# Tuning a nanobody against a bacterial alkylphosphonate uptake protein

On one face of the bacterial alkylphosphonate uptake protein, a lysine-rich loop lies beside short strands carrying leucine, valine and arginine, with an acidic loop nearby. This was the surface the nanobody covered in its modelled complex.

Target sequence: MIVKDSNGTALADGDSVLVIKDLKVKGTSVTLKRGTLCKNIRLTDDEELIECNVEKVKGLVLRTEFLKKA

Starting nanobody: QVQLQESGGGLVQAGDSLRLSCAASGRIYSNLVMGWFRQAPGKEREFVAASDGDNIIKDSVKGRFTISRNNAKNTVYLQMNSLKPEDTAVYYCVATYAYDEDGYDDPSEYQYWGQGTQVTVSS

The two are predicted to dock like this:
Amino acid sequence: MIVKDSNGTALADGDSVLVIKDLKVKGTSVTLKRGTLCKNIRLTDDEELIECNVEKVKGLVLRTEFLKKA
Amino acid sequence: QVQLQESGGGLVQAGDSLRLSCAASGRIYSNLVMGWFRQAPGKEREFVAASDGDNIIKDSVKGRFTISRNNAKNTVYLQMNSLKPEDTAVYYCVATYAYDEDGYDDPSEYQYWGQGTQVTVSS
């Protein structure tokens, strides 16, 4: 299983990614704005998903199609 | 890695109520959005409702349909009251992690789809 960003670039644990569009996050009023940096990602068992901590939200799961390797 | 199973569909008369349930299983992370789309014969898939911390209901069914969620069971419900023949459709449970802020009603924003449950409302 190879986890890839929106451009087809491989991702690994510890990588940083940028959010490429404004995203609604469940359970918060917060929108992740385009260009938000997510550091120290963790891969999941799903090739379309990574986990990271962003803007004090812990354990946030994001879709790789909305991410670009930083 | 999320599987969705709908239940509760059937044949009812106009004016009746019906409650749909959808259970999610597999590896479930806390920010999973769950909701409902429907597709009538010969028509495109249509957003019905989503539970993403707040409840979002399609305007045309607001007041008749309500969505609720039991997070401990990873289960979402669609309560459908005052059913009309135009509500006849296959109802799909849907889920995703995050979506375009303006795209909540776009089927392409949803990663996971159930098999669908038929709701038929006779006049």

Every structure here, and every gain, loss or tie, was a computational estimate rather than a measurement. Each mutant was compared with its parent, the best design up to that point. Numbering runs sequentially along each chain and follows no antibody scheme.

## S30Q/T96Q

The first mutant placed glutamines at S30 in CDR1 and T96 in CDR3. The starting nanobody could not be placed reliably on the target, so none of its residues had known contacts. The pair was computed to be neutral. The binding mode remained uncertain, and the parent was kept.

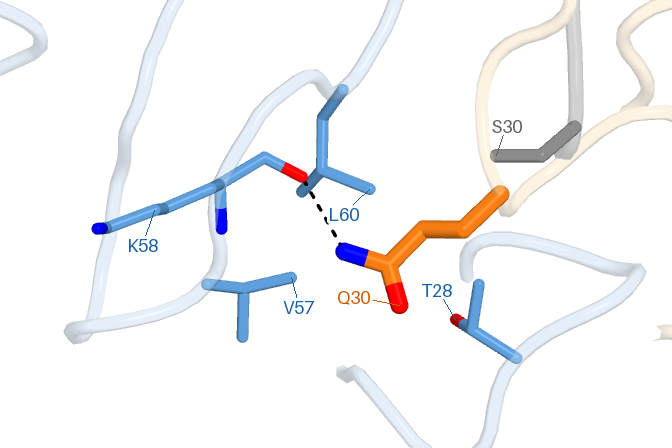
S30Q near target T28, V57, K58 and L60, with the old side chain in gray, the new one in orange and target residues in blue. The close-ups each come from a single predicted structure, whose polar contacts are dashed; a bond that most other predictions lack is treated as absent in the text.

## A98D

Aspartate replaced the small CDR3 residue A98, adding a negative charge. This mutant was predicted to bind worse, and it offered no dependable contacts to explain why.

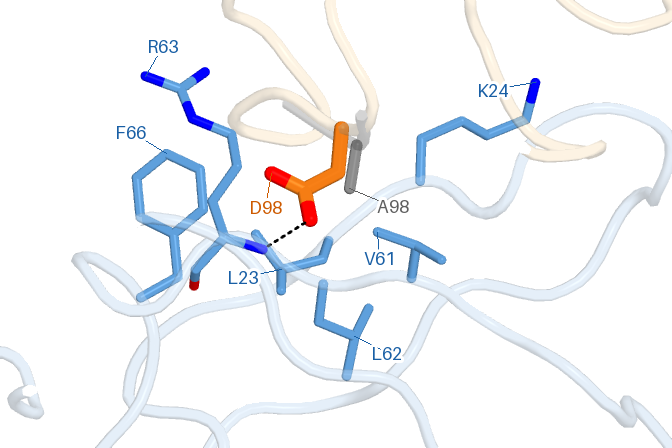
A98D near target K24, L62, R63 and F66.

## D52E

In CDR2, D52E kept the acid but lengthened it by one carbon. Predicted binding was essentially unchanged, the pose stayed unresolved, and the mutation was dropped.

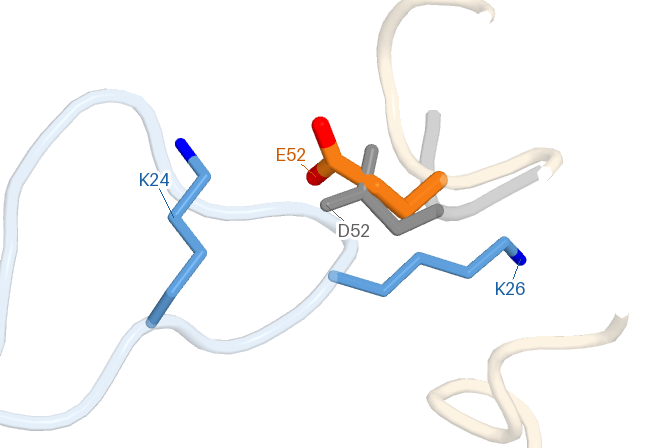
D52E beside target K24 and K26.

## E101Q

E101Q turned a CDR3 acid into an amide of similar size. The change was computed to be neutral and was not kept. It did yield a readable pose, in which Q101 made a backbone-to-backbone hydrogen bond with target D22, and both touched and hydrogen-bonded to target T31.

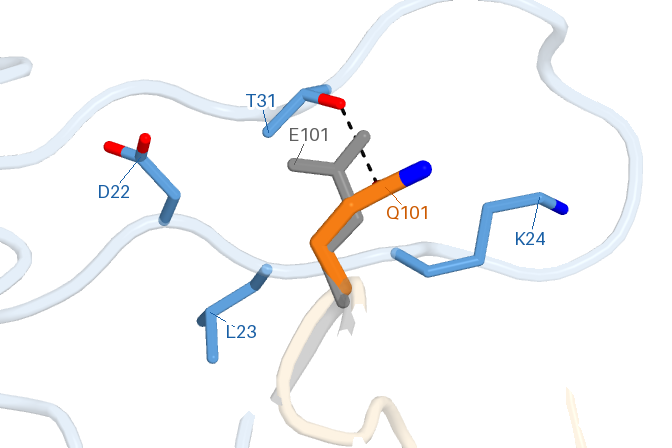
E101Q with target D22, L23, K24 and T31.

## G53K/D100N

Adding lysine at G53 in CDR2 and neutralizing D100 in CDR3 made the loops more positive. The combination was computed to be unfavorable. Such a shift may suit a lysine-rich surface poorly, though no trustworthy pose backed that idea.

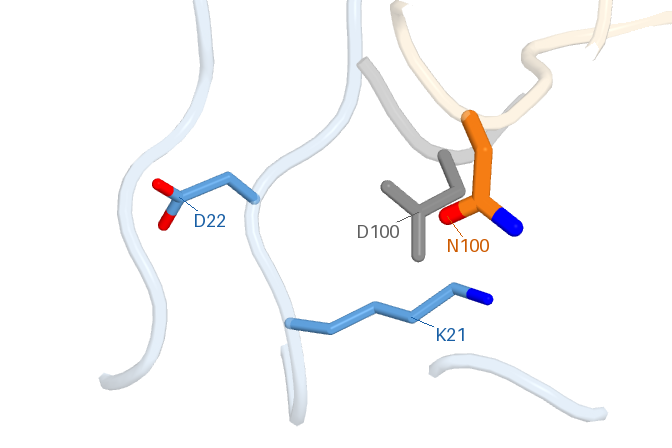
D100N near target K21 and D22.

## R27D/Y99L

This mutant reversed the charge of R27 in CDR1 and traded the ring of Y99 in CDR3 for leucine. It was predicted to bind worse. With its placement uncertain, neither mutation could be singled out.

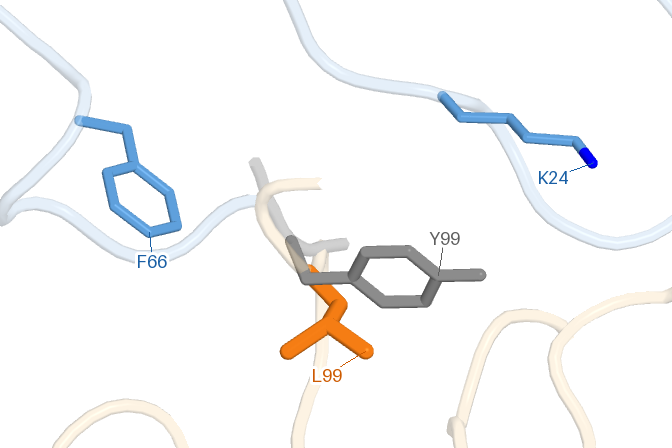
Y99L near target K24 and F66.

## L32M/Q111E

L32 in CDR1 became a more flexible methionine, while Q111 in CDR3 became an acid. Together they were computed to be unfavorable, for reasons the unsettled model could not show.

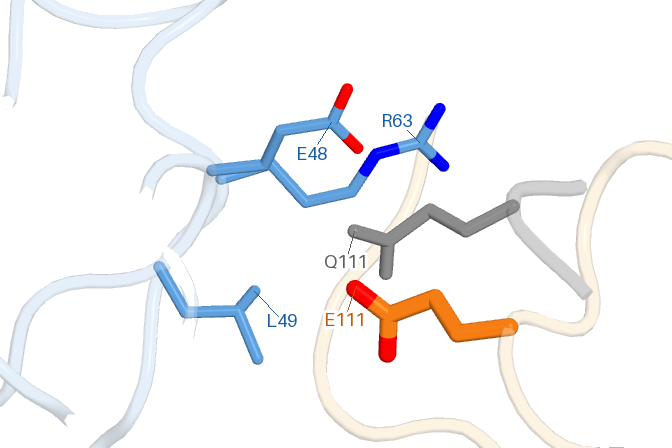
Q111E with target E48, L49 and R63.

## D52M/D100E

Here the CDR2 acid D52 became hydrophobic, and the CDR3 acid D100 grew longer. The mutant was predicted to bind better and became the parent.

M52 lay against target K24 and K26, while E100 rested on target K21 and formed a salt bridge with it. Methionine plausibly suited the lysines' hydrocarbon stems, and glutamate may have reached a charged tip more easily than aspartate. Their contributions were not separated.

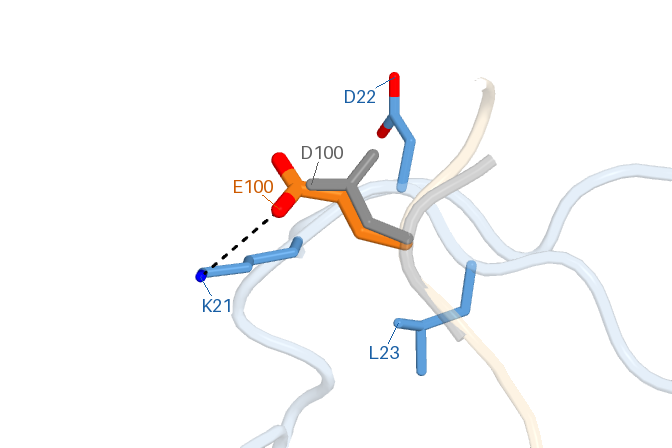
D100E beside target K21, D22 and L23.

## A98D on the D52M/D100E parent

In the new parent, A98 only grazed target K24, V25, L62, R63 and F66. Aspartate here was computed to be strongly unfavorable, and the defined pose was lost. One possibility is that another acid was hard to accommodate so near the binder's own E100 and E101.

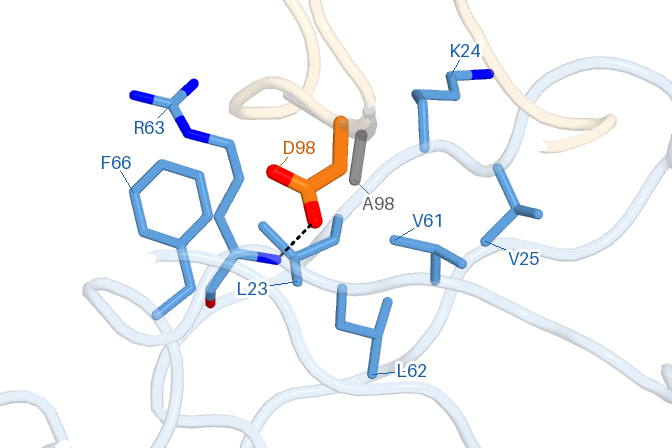
A98D among target K24, V25, L62, R63 and F66.

## V33L

V33 in CDR1, which brushed target K26, was enlarged to leucine. Predicted binding stayed about level, so the parent stood. L33 made similarly faint contact, and binder M52 no longer leaned on target K26.

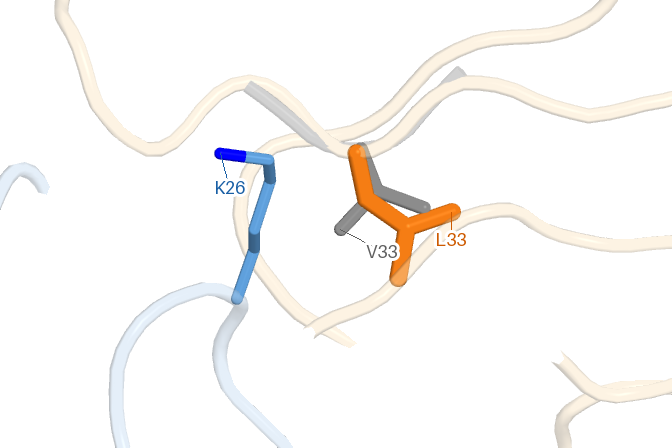
V33L next to target K26.

## Y99S/E101Y

Both mutated CDR3 residues had paired their backbones with the target loop, Y99 with target K24 and E101 with target D22. Both also lay against target K24, and E101 touched target D22 and T31. With serine and tyrosine in their places, the nanobody was predicted to bind far worse. No reliable pose remained, suggesting that side chains helped support the backbone pairing.

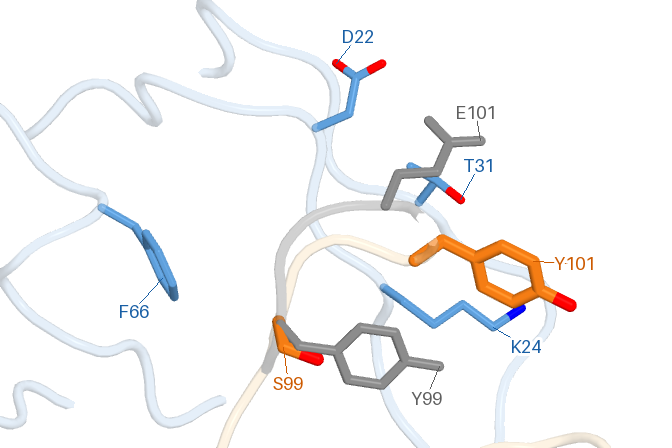
Y99S and E101Y with target D22, K24, T31 and F66.

## S30N/Y97H

Binder S30 had a backbone hydrogen bond to target K26, and binder Y97 covered target L49 and V61. Substituting asparagine and histidine was computed to be unfavorable and left the placement uncertain. A smaller, more polar ring may have covered that hydrophobic patch less well, although S30N could also have contributed.

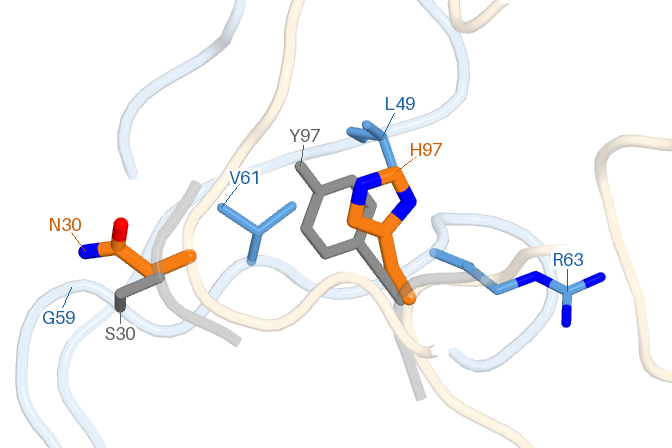
Y97H and S30N with target L49, G59, V61 and R63.

## Y97R

Y97R alone replaced the ring lying on target L49 and V61 with a flexible, charged chain. The mutant was predicted to bind much worse and had no dependable pose. Like the histidine result, this suggested that the patch preferred a large, mostly nonpolar ring.

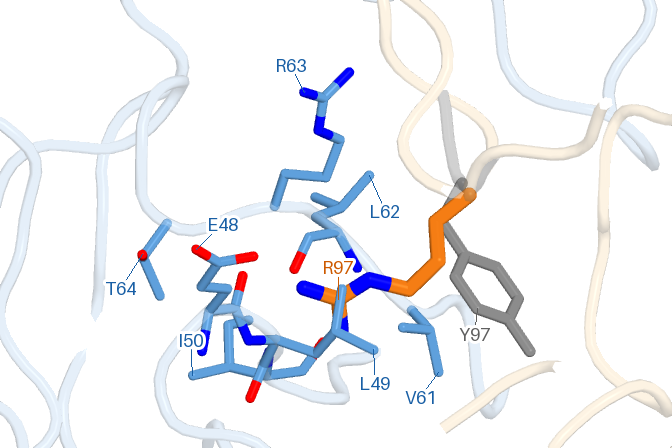
Y97R laid onto the parent's pose, near target E48, L49, V61 and R63.

## I28T/Q111R

Binder I28 had no persistent target contact, whereas binder Q111 rested against target R63. Changing them to threonine and arginine was computed to be unfavorable.

R111 formed salt bridges with target D46 and E48. However, binder M52 lost its packing on target K24 and K26, as did binder E101 on target T31. The new attraction may have drawn the nanobody away from the lysine-rich loop, though I28T was not tested alone.

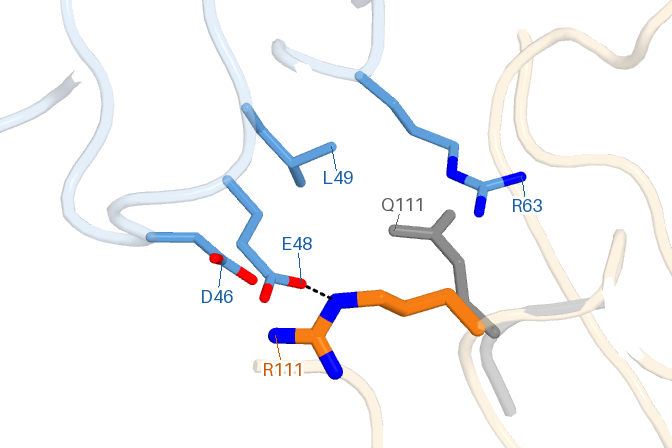
Q111R with target D46, E48, L49 and R63.

## G53D/E101Q

Binder G53 scarcely reached target K26, and the backbone pairing of binder E101 held its charge close to another acid, target D22. With aspartate at 53 and glutamine at 101, the mutant was predicted to bind better, and it became the parent.

D53 settled against target K26 and hydrogen-bonded to the backbone of target G27. Q101 kept the pairing, removed the like-charge encounter and hydrogen-bonded to target T31. These gains apparently outweighed losing the bond from binder S30 to target K26 and the packing of binder M52 on target K24. E101Q had been neutral alone, but in a different parent, so the credit could not be divided.

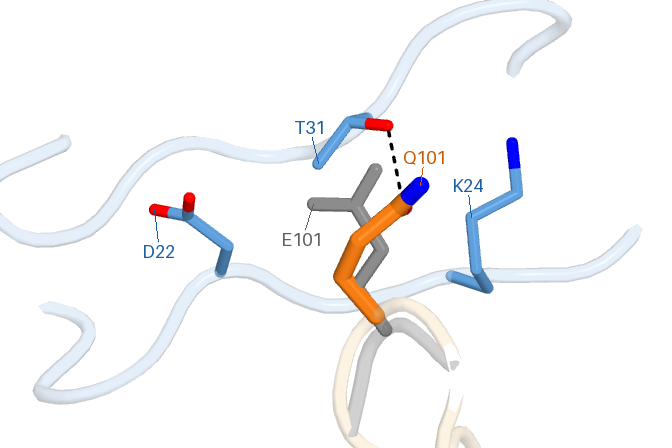
E101Q beside target D22, K24 and T31.

## A98D on the parent carrying G53D/E101Q

A98 still made only glancing contact with target K24, V25, R63 and F66 when aspartate was introduced again. This time the mutation was computed to be favorable, and it was carried forward.

D98 packed against target R63 and F66, and exchanged hydrogen bonds with that arginine involving each residue's backbone. Removing the nearby charge at binder position 101 may have made an acid tolerable, or D53 may have steadied the pose. Either way, the mutation's predicted value depended on the surrounding sequence.

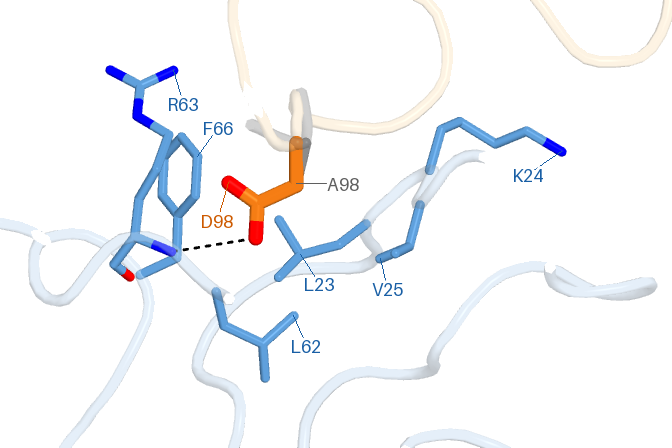
A98D with target K24, V25, R63 and F66.

## Y29E

In CDR1, Y29 lay across target T44 and V61. Its replacement by glutamate was computed to be highly unfavorable. E29 still touched target V61 but lost target T44, so the likely costs were less coverage and a charge beside a hydrophobic residue.

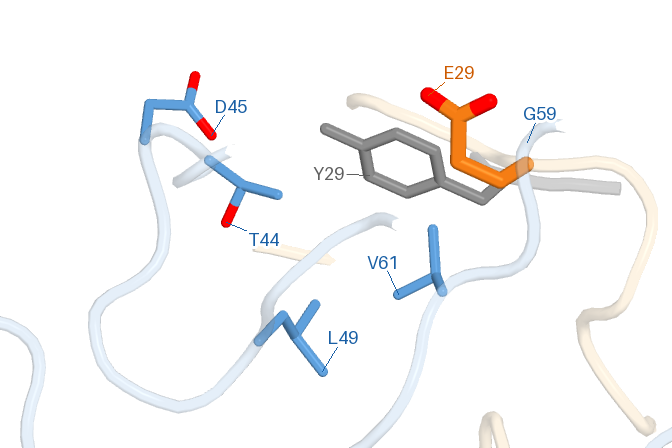
Y29E near target T44, D45, L49 and V61.

## E100D/Q111A

This mutant shortened both E100, the salt-bridge partner of target K21, and Q111, which leaned on target R63. It was predicted to bind far worse and could no longer be placed reliably. Either shorter side chain may have fallen out of reach of its partner.

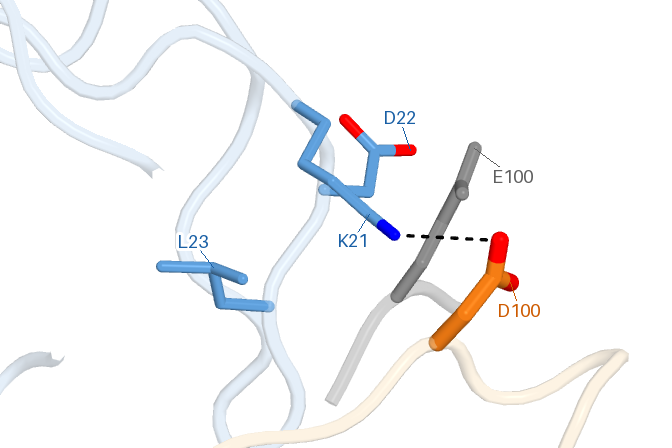
E100D beside target K21, D22 and L23.

## D98S/Y99N

Binder D98 had engaged target R63 and F66, while binder Y99 lay along target K24. The serine and asparagine mutant was predicted to bind much worse.

S98 kept its own backbone bond to target R63 and its contact with target F66, but no longer packed on the arginine or bonded to its backbone. N99 retained only the backbone pairing. Elsewhere, binder Q101 gained a hydrogen bond to target T31, and binder M52 slipped off target K26. The surviving backbone bonds seemingly could not make up for the lost side-chain contacts.

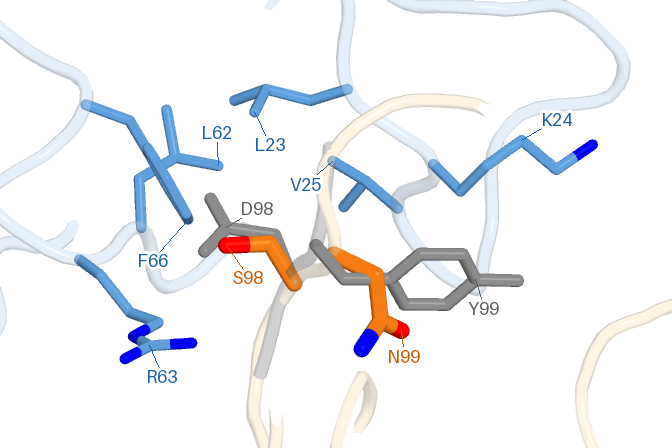
D98S and Y99N with target K24, V25, R63 and F66.

## The design carrying D52M/G53D/A98D/D100E/E101Q

The best design carried these five mutations and was predicted to bind far better than the start, although confidence in its modelled interface was only moderate.

Final nanobody: QVQLQESGGGLVQAGDSLRLSCAASGRIYSNLVMGWFRQAPGKEREFVAASMDDNIIKDSVKGRFTISRNNAKNTVYLQMNSLKPEDTAVYYCVATYDYEQDGYDDPSEYQYWGQGTQVTVSS

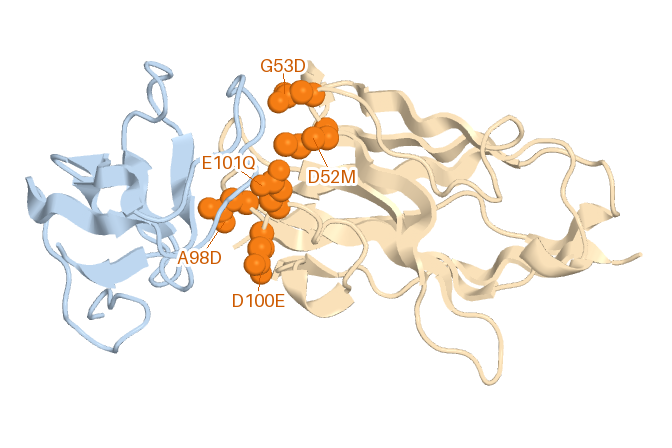
The whole final complex, with the target in pale blue, the binder in pale orange and side chains that differ from the start as orange spheres.

## What this target wanted from a binder

Along the lysine-rich loop, the predictions favored CDR3 backbone pairing supported by suitable side chains: tyrosine at 99 against target K24, a long acid at 100 for target K21, and a neutral amide at 101 beside target D22. In CDR2, they favored methionine at 52 across target K24, V25 and K26, with aspartate at 53 by target K26 and G27. These preferences came largely from paired mutations.

Over the strands, the predictions favored tyrosines at binder positions 29 and 97, covering target T44, L49 and V61. Target R63 was a hub, met by binder T96, D98, E109 and Q111, but aspartate at 98 helped only once G53D/E101Q was present.

The models argued against putting charges in place of those tyrosines, trimming the CDR3 side chains that touched the target, or gaining salt bridges to the acidic loop at the expense of contact with the lysine-rich one.